# Designing a minibinder for a YchJ-like protein

The target is the YchJ-like middle NTF2-like domain-containing protein from Cytophagales.

Target sequence: MKCPCCSKKTYAECCEPIILQQSAPTALALMRSRYTAYAVGQANYLYQTTHASKRAQQTVDELAQWSTDNTWTKLEIIAVEHGRIHDSHGIVEFKAYFADAKGLEQVLHERSSFLQEEDGWYYVDGVFDPEAIDLTKKVSRNDPCPCGSGKKYKKCCA

Starting binder sequence: MRDLLERMIERNPGNPPRYDREFRRLARRYLRNKGTKDGERARRELVRLINRVPRDMRFELMTGRNSVLRSQ

In silico complex, binder last:
């Protein structure tokens, strides 16, 4: 069986050992294994690999329900920044494709943040639909600065 | 392919009145004006709002699950 994460490896050679051992060596490997965990219904892995600062915001049951309500169809990696075996943080931008409970195809586009703790990599949070919110390139020099200082952009963060 | 934003709109969990009101207003503008410049503007504002909320709220919007009863 091909791995759900679209690495072109088998599940047994790609994400399964990572999920069973909680052993992702990089942020990208963690991201791929979490997508696979949604696809194969490993909700406890999703809970345990969420960073401690965010873990209490979701239960294993809520993660399991999201996993089982959807049919996971494709993962596309858009960009990776840092997140190598010796880095302390990483960013993975991706598109996760799935069919929802009504059979309608959906895509989640997210730029996700990861931290490496002493015992491994953890998912922290992500920016939903990052392409739509890249509006800093459209801020006029005379507009109020987005930082909230009350100064014009050209006299503050420009 | 239907993007996830429309699913999130359908599953609004009913948050504090000001926040929920802003979400619903932007959602209505977006859906009524899809394919126009005003619809695109509403969509961008809605995405900015979604990114300001806690991650658990974004998850509730995506999943359609909430830990409290939805407002009528």
């Amino acid at each position: 069986m091909k791995c759900p994460c679209c690495s072109k490896k088998t599940y047994a050679e790609c994400c399964e050992p990572i999920i069973l051992q909680q052993s992702a060596p990089t942020a990208l490997a963690l991201m791929r294994s979490r997508y696979t965990a949604y696809a194969v219904g490993q909700a406890n892995y999703l809970y345990q690999t969420t960073h401690a600062s965010k873990r209490a915001q979701q239960t294993v049951d809520e993660l399991a329900q999201w996993s089982t309500d959807n049919t996971w169809t494709k993962l596309e990696i858009i960009a990776v920044e840092h997140g190598r075996i010796h880095d302390s943080h990483g960013i993975v931008e991706f598109k996760a494709y799935f069919a929802d409970a009504k059979g309608l195809e959906q895509v989640l586009h997210e730029r996700s943040s990861f931290l490496q703790e002493e015992d491994g990599w953890y998912y922290v949070d992500g920016v939903f639909d990052p392409e739509a919110i890249d509006l800093t390139k459209k801020v006029s020099r005379n507009d109020p600065c987005p930082c909230g200082s009350g100064k014009k952009y050209k006299k503050c963060c420009a | 392919m239907r993007d996830l934003l429309e699913r999130m709109i359908e599953r609004n969990p009913g948050n504090p009145p000001r926040y929920d009101r802003e979400f619903r207003r932007l959602a209505r503008r977006y859906l009524r004006n899809k394919g126009t410049k005003d619809g695109e503007r509403a969509r961008r504002e809605l995405v900015r709002l979604i990114n300001r909320v806690p991650r658990d709220m974004r998850f509730e919007l995506m999943t359609g699950r909430n830990s409290v009863l939805r407002s009528q």

All structures and binding effects here are computed, and would need experiments to confirm them.

## The binder's N-terminus and helical face

Problem 1: What do the binder substitutions L to A at position 5 and R to K at position 43 do to affinity?

Solution: They lower predicted affinity. In the parent sequence, binder L5 grazes target F128 and binder R43 forms a salt bridge with target D129. The variant has no reliable placement. Lysine keeps the charge but may reach less well, though either substitution could be responsible.

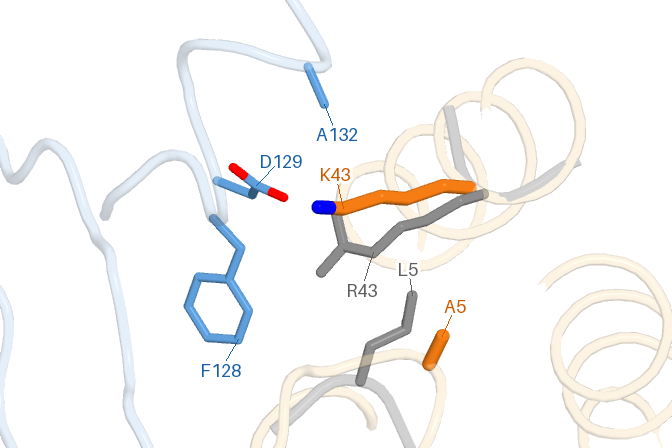
R to K at position 43 and L to A at position 5, old side chains gray and new orange, with target F128, D129 and A132 in blue. Throughout, dashed lines are the polar contacts of just the one model drawn; a bond that most other predictions lack is treated as absent in the text.

Problem 2: Is affinity gained or lost with R to F at position 2, N to T at position 51 and R to Y at position 58?

Solution: Predicted affinity is lost. Binder R2, N51 and R58 hydrogen-bond to the backbone of target E105, F128 and G126, respectively, and R58 also pairs with target D125. Disturbing these links may be why the variant finds no convincing fit.

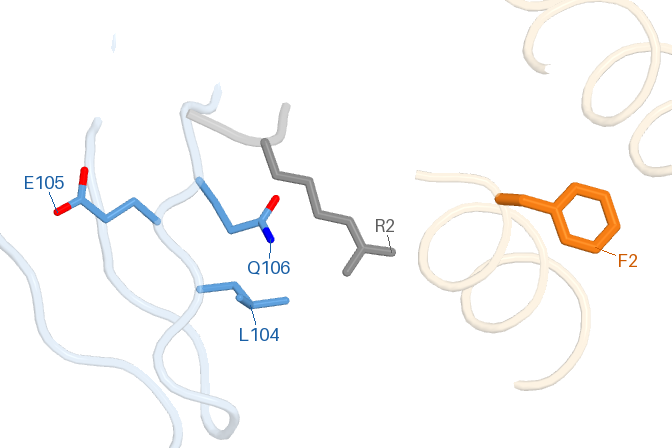
R to F at position 2, overlaid on the parent pose beside target L104, E105 and Q106.

Problem 3: Quick check on F to M at position 59: gain, loss, or wash?

Solution: A predicted wash, so the parent sequence stays. Binder F59 rests against target Q58, E62 and W66. Methionine keeps Q58 and W66, apparently an adequate hydrophobic stand-in here, although binder R7 loses its salt bridge to target D100.

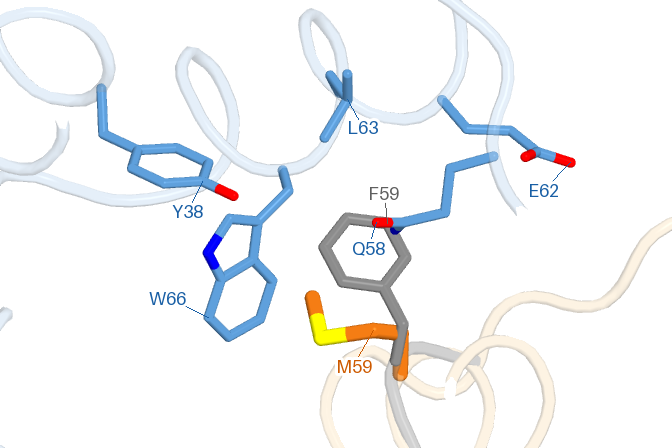
F to M at position 59, with target Q58, E62 and W66.

Problem 4: Is R to V at position 2 with S to Q at position 71 affinity-enhancing, affinity-reducing, or neutral?

Solution: Strongly affinity-enhancing in the prediction, and both enter the parent sequence. Binder V2 keeps arginine's backbone hydrogen bond to target E105 and contact with L104, and adds target Q106. Valine favors an extended backbone, which may suit pairing with this strand. Elsewhere, binder R44 gains contact with target A132. Position 71 makes no lasting contact before or after, so valine is the likelier cause, though it is not tested alone.

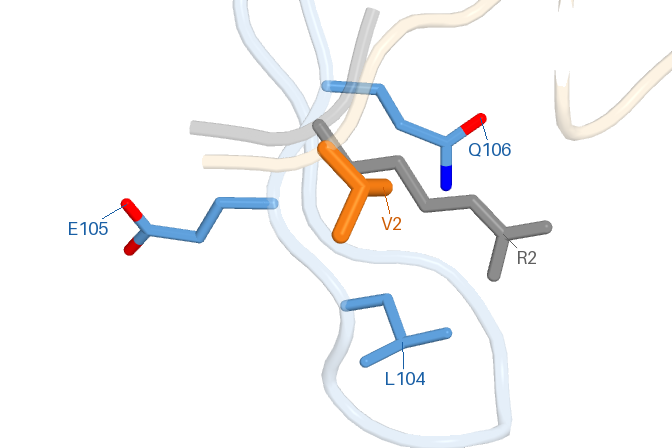
R to V at position 2, with target L104, E105 and Q106.

## Around target D100, F128 and W66

Problem 5: What happens to affinity with R to Q at position 7, P to E at position 54 and F to L at position 59?

Solution: Predicted affinity falls sharply. Binder R7 pairs with target D100, binder P54 brushes target Q57, and binder F59 lies against target E62 and W66. The variant's placement is uncertain, but losing a charge pair and an aromatic ring could both matter.

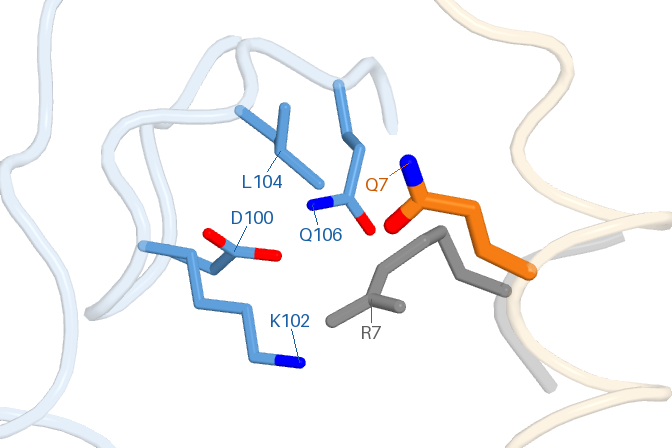
R to Q at position 7, overlaid on the parent pose beside target D100 and K102.

Problem 6: Does the binder gain or lose affinity with R to L at position 43 and D to Q at position 56?

Solution: It loses much of its predicted affinity. Binder D56 touches target Q57, and binder R43 forms a salt bridge to target D129 that leucine cannot make. No dependable complex emerges. As in round 1, suspicion falls on R43 without isolating it.

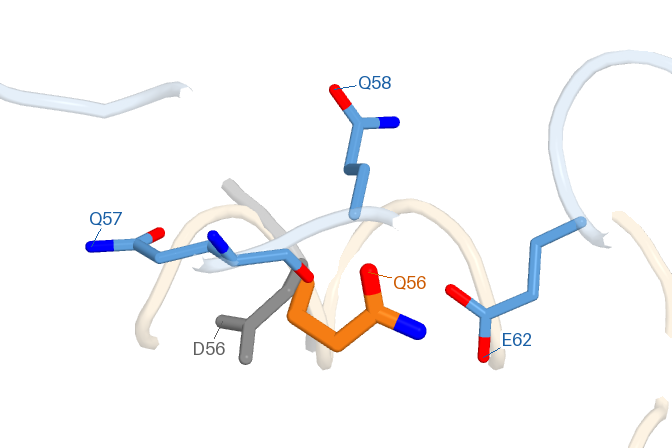
D to Q at position 56, overlaid on the parent pose beside target Q57, Q58 and E62.

Problem 7: M to K at position 8: gain, loss, or wash?

Solution: A large predicted loss. Binder M8 sits against target F128, and this substitution alone leaves the binder without a clear placement. Lysine is similarly long and flexible, so the likely trouble is its charge, which is costly to shield from water beside a hydrophobic ring.

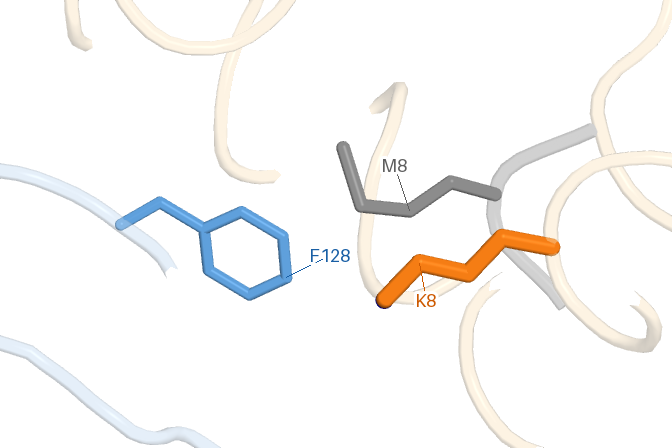
M to K at position 8, with target F128.

Problem 8: How would you classify F to H at position 59 with T to K at position 63?

Solution: Strongly affinity-reducing, as modelled. Binder H59 trades packing against target E62 and W66 for a hydrogen bond to target Q58. Binder K63 touches target W66 as threonine does, and binder R55 gains a salt bridge to target E110. The new polar links seem a poor exchange for hydrophobic cover on the tryptophan.

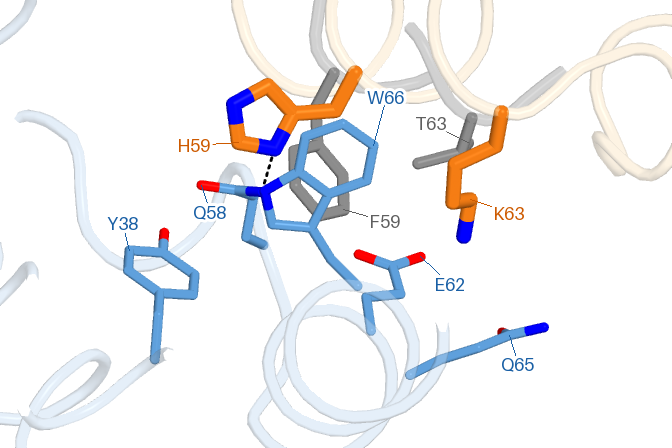
F to H at position 59 and T to K at position 63, with target Q58, E62 and W66.

## The target's strands

Problem 9: What do L to N at position 4, R to H at position 44 and R to E at position 55 do to affinity?

Solution: They greatly lower predicted affinity. Binder L4 contacts target L108 and F128, binder R44 meets target A132, and binder R55 lies against target Y123 and D125. The variant cannot be placed reliably. A polar amide on a hydrophobic patch and an acid near D125 are both plausible liabilities.

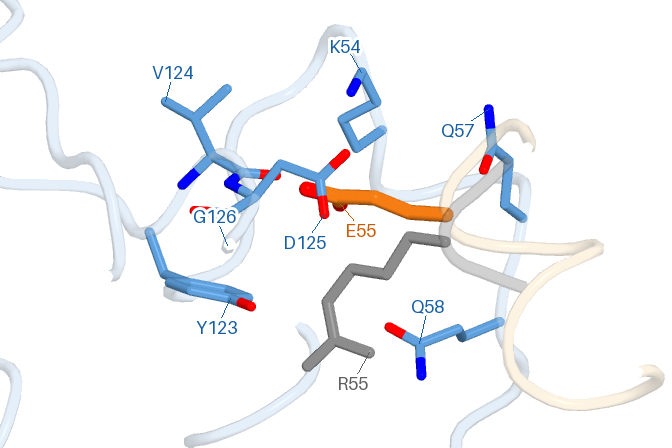
R to E at position 55, overlaid on the parent pose beside target Y123 and D125.

Problem 10: Does R to Y at position 55 gain or lose affinity?

Solution: It gains predicted affinity and joins the parent sequence. Binder R55 hydrogen-bonds to target Y123 but sits near the positive target R34. Tyrosine packs against target Q58 and Y123, probably easing the repulsion without bringing a negative charge toward target D125, as glutamate would. The gain comes despite binder R58 losing its salt bridge to D125.

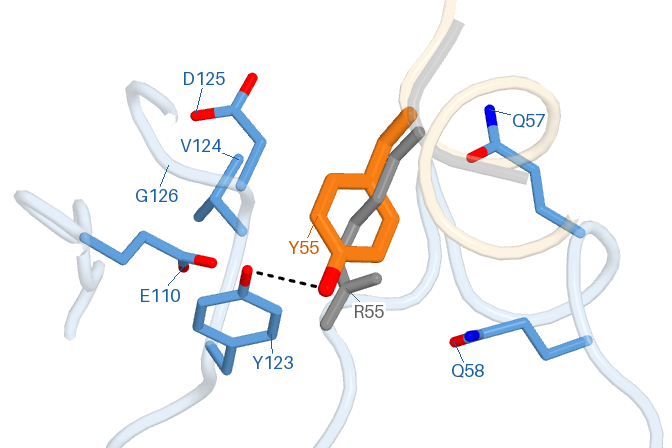
R to Y at position 55, with target Q58, Y123 and D125.

Problem 11: M to L at position 1, V to M at position 2 and L to V at position 4: gain, loss, or wash?

Solution: A large computed loss. Binder M1 covers target Y97, Q106 and V107, binder V2 pairs with the backbone of target E105, and binder L4 reaches target L108 and F128. All remain hydrophobic, yet no clear binding mode appears, suggesting that shape matters here.

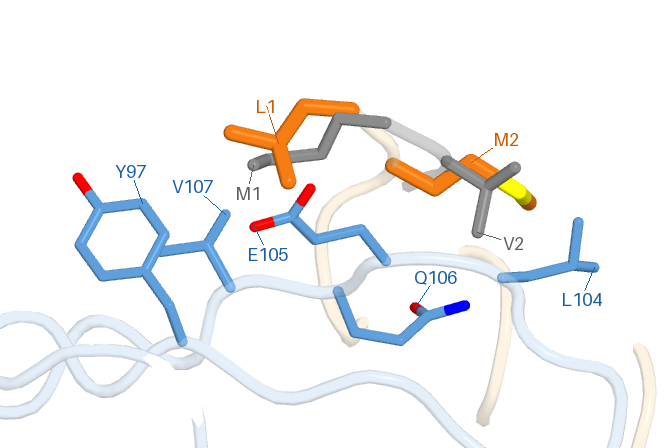
M to L at position 1 and V to M at position 2, with target Y97, E105 and V107.

Problem 12: Is R to E at position 58 affinity-enhancing, affinity-reducing, or neutral?

Solution: Strongly affinity-reducing, by prediction. Binder R58 donates a hydrogen bond to the backbone of target G126. The variant's contacts are unresolved, but glutamate cannot donate that bond and may repel target D125.

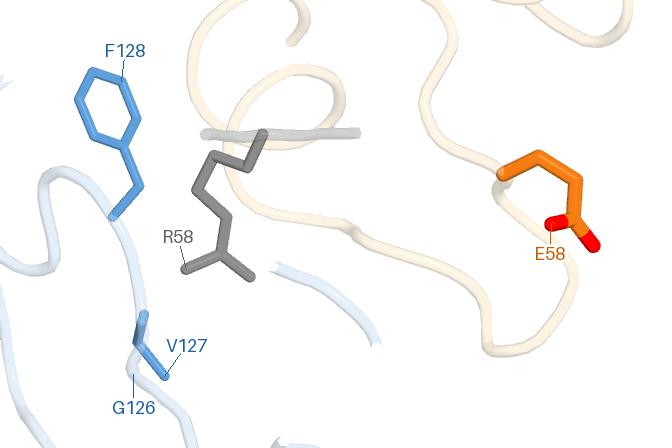
R to E at position 58, overlaid on the parent pose beside target G126, V127 and F128.

Problem 13: How does affinity respond to M to I at position 1, V to K at position 2 and R to K at position 58?

Solution: Predicted affinity drops steeply. Binder M1 and V2 line the target strand around Q106, while binder R58 bonds to target G126. The variant has no trustworthy fit, so keeping a positive charge at position 58 is insufficient in this combination.

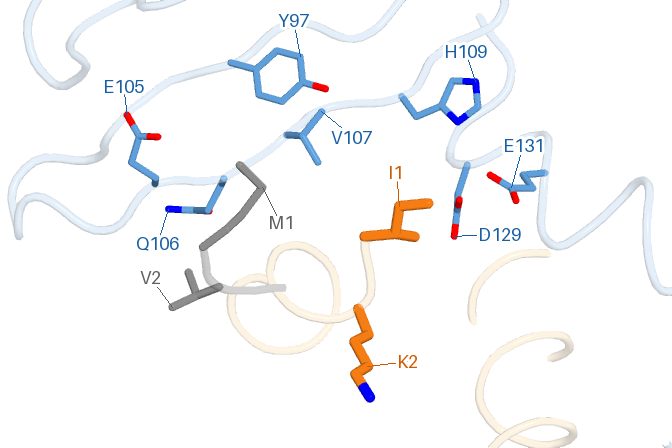
M to I at position 1 and V to K at position 2, overlaid on the parent pose beside target Y97 and Q106.

## Binder helices 1 and 3

Problem 14: Is affinity gained or lost with R to H at position 7?

Solution: Much predicted affinity is lost. Binder R7 bridges to target D100 and leans on target L104 and Q106, despite the nearby positive target K102. Histidine, shorter and mostly neutral, probably cannot sustain that bridge, and the variant docks inconclusively.

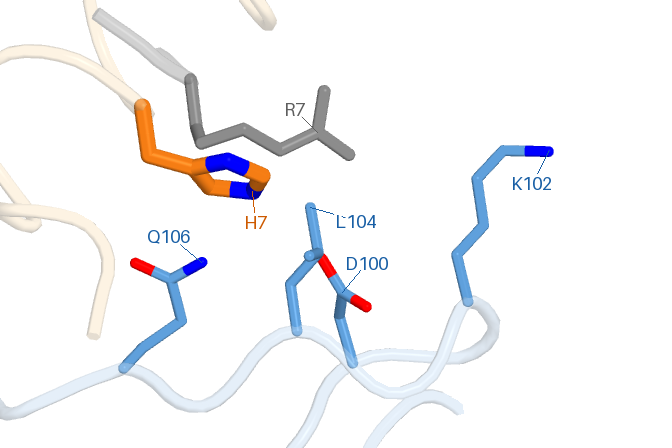
R to H at position 7, with target D100, K102, L104 and Q106.

Problem 15: R to Y at position 7, K to A at position 37 and R to P at position 58: gain, loss, or wash?

Solution: A large predicted loss. Binder K37 has no stable target contact, but the arginines hold target D100 and G126. No credible complex emerges, perhaps because those links are removed or proline distorts binder helix 4.

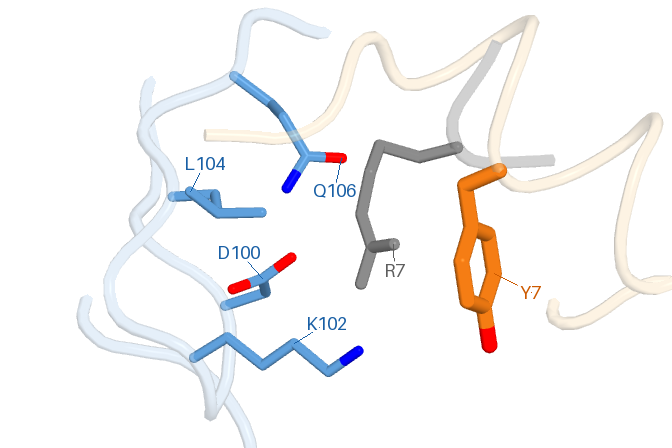
R to Y at position 7, overlaid on the parent pose beside target D100 and L104.

Problem 16: How would you classify L to V at position 4, R to E at position 44 and R to M at position 70?

Solution: Neutral in the prediction, so none is kept. Binder V4 retains target F128 but loses L108. Binder E44 replaces a glancing contact with target A132 by a salt bridge to target K138, and binder M70 gives up a faint touch on target E62. These effects may cancel or each be small.

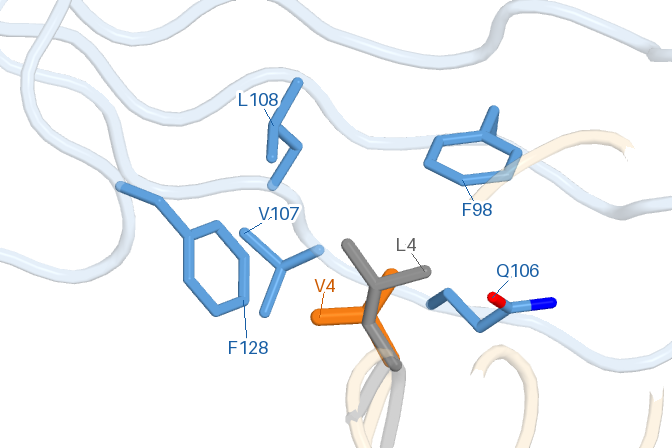
L to V at position 4, with target L108 and F128.

Problem 17: What do V to A at position 47, I to L at position 50 and F to G at position 59 do to affinity?

Solution: They sharply lower computed affinity. Binder V47 and I50 press against target F128, and binder F59 against target Q58 and W66. The variant's pose is uncertain. Alanine and glycine remove hydrophobic bulk, and glycine may also loosen its helix.

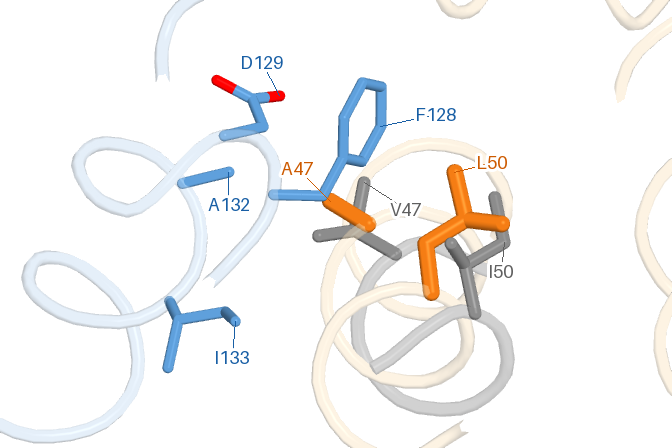
V to A at position 47 and I to L at position 50, overlaid on the parent pose beside target F128 and I133.

## Binder helix 4

Problem 18: Does the binder gain or lose affinity with D to N at position 56, E to S at position 60 and M to I at position 62?

Solution: It gains predicted affinity, and all three enter the parent sequence. Binder I62 adds target W66 and F128 to methionine's contact with L108. Binder N56 keeps the hold on target Q57, and position 60 still makes no lasting contact. Binder Y55 gains packing on target K54 and Q57 and a hydrogen bond to Q58, while binder R11 and R58 lose links to target D100 and G126, respectively. Fuller hydrophobic packing may explain the gain, but no substitution is isolated.

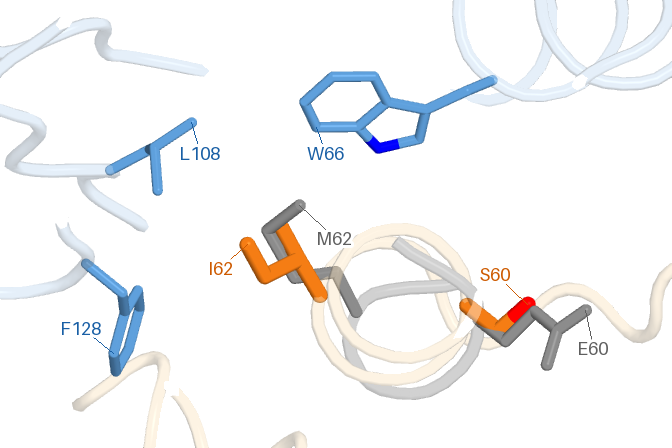
M to I at position 62 and E to S at position 60, with target W66, L108 and F128.

Problem 19: F to M at position 59, in this parent sequence: gain, loss, or wash?

Solution: A predicted loss. Binder F59 now touches target Q58, E62, L63 and W66, whereas methionine keeps only W66. Binder Y55 shifts from target K54, Q57 and Q58 to Y38 and W66, and binder R11 regains target D100. The same substitution is neutral in round 3, suggesting that the ring's value depends on its neighbors.

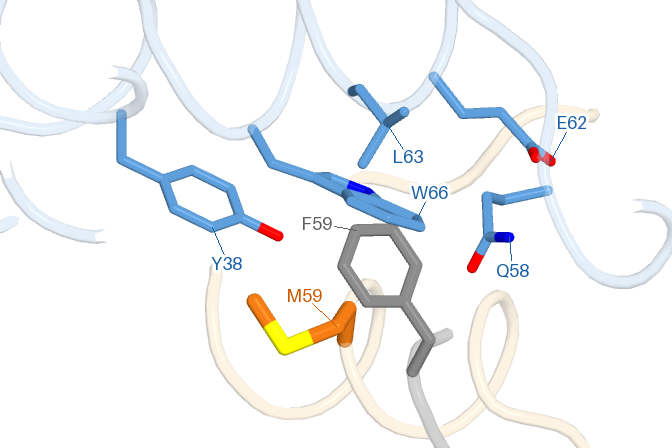
F to M at position 59, with target Y38, Q58, E62, L63 and W66.

## What the target wants

The best design comes from round 18 and is predicted to bind far better than the start. It carries V2, Y55, N56, S60, I62 and Q71.

Final binder sequence: MVDLLERMIERNPGNPPRYDREFRRLARRYLRNKGTKDGERARRELVRLINRVPYNMRFSLITGRNSVLRQQ

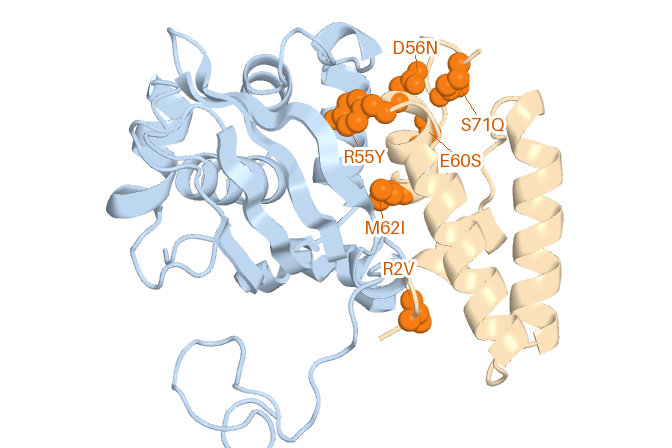
The final complex, target pale blue and binder pale orange, with side chains that differ from the start as orange spheres.

The predictions favor hydrophobic cover for target F128, L108 and W66, supplied by binder L4, M8, V47, I50, F59 and I62. They also favor binder M1 and V2 along the target strand around E105, and an uncharged aromatic at binder position 55, against target Y123.

Around this core, the favored design keeps binder R7, R43 and R58 opposite target D100, D129 and D125, respectively, with binder N51 bonding to the backbone of target F128.

For the binder, the predictions argue against lysine at position 8, histidine at position 7 and an acid at position 58. With less certainty, since they appear only in combinations, they also discourage small or polar residues at position 59 and replacements for M1 or R43.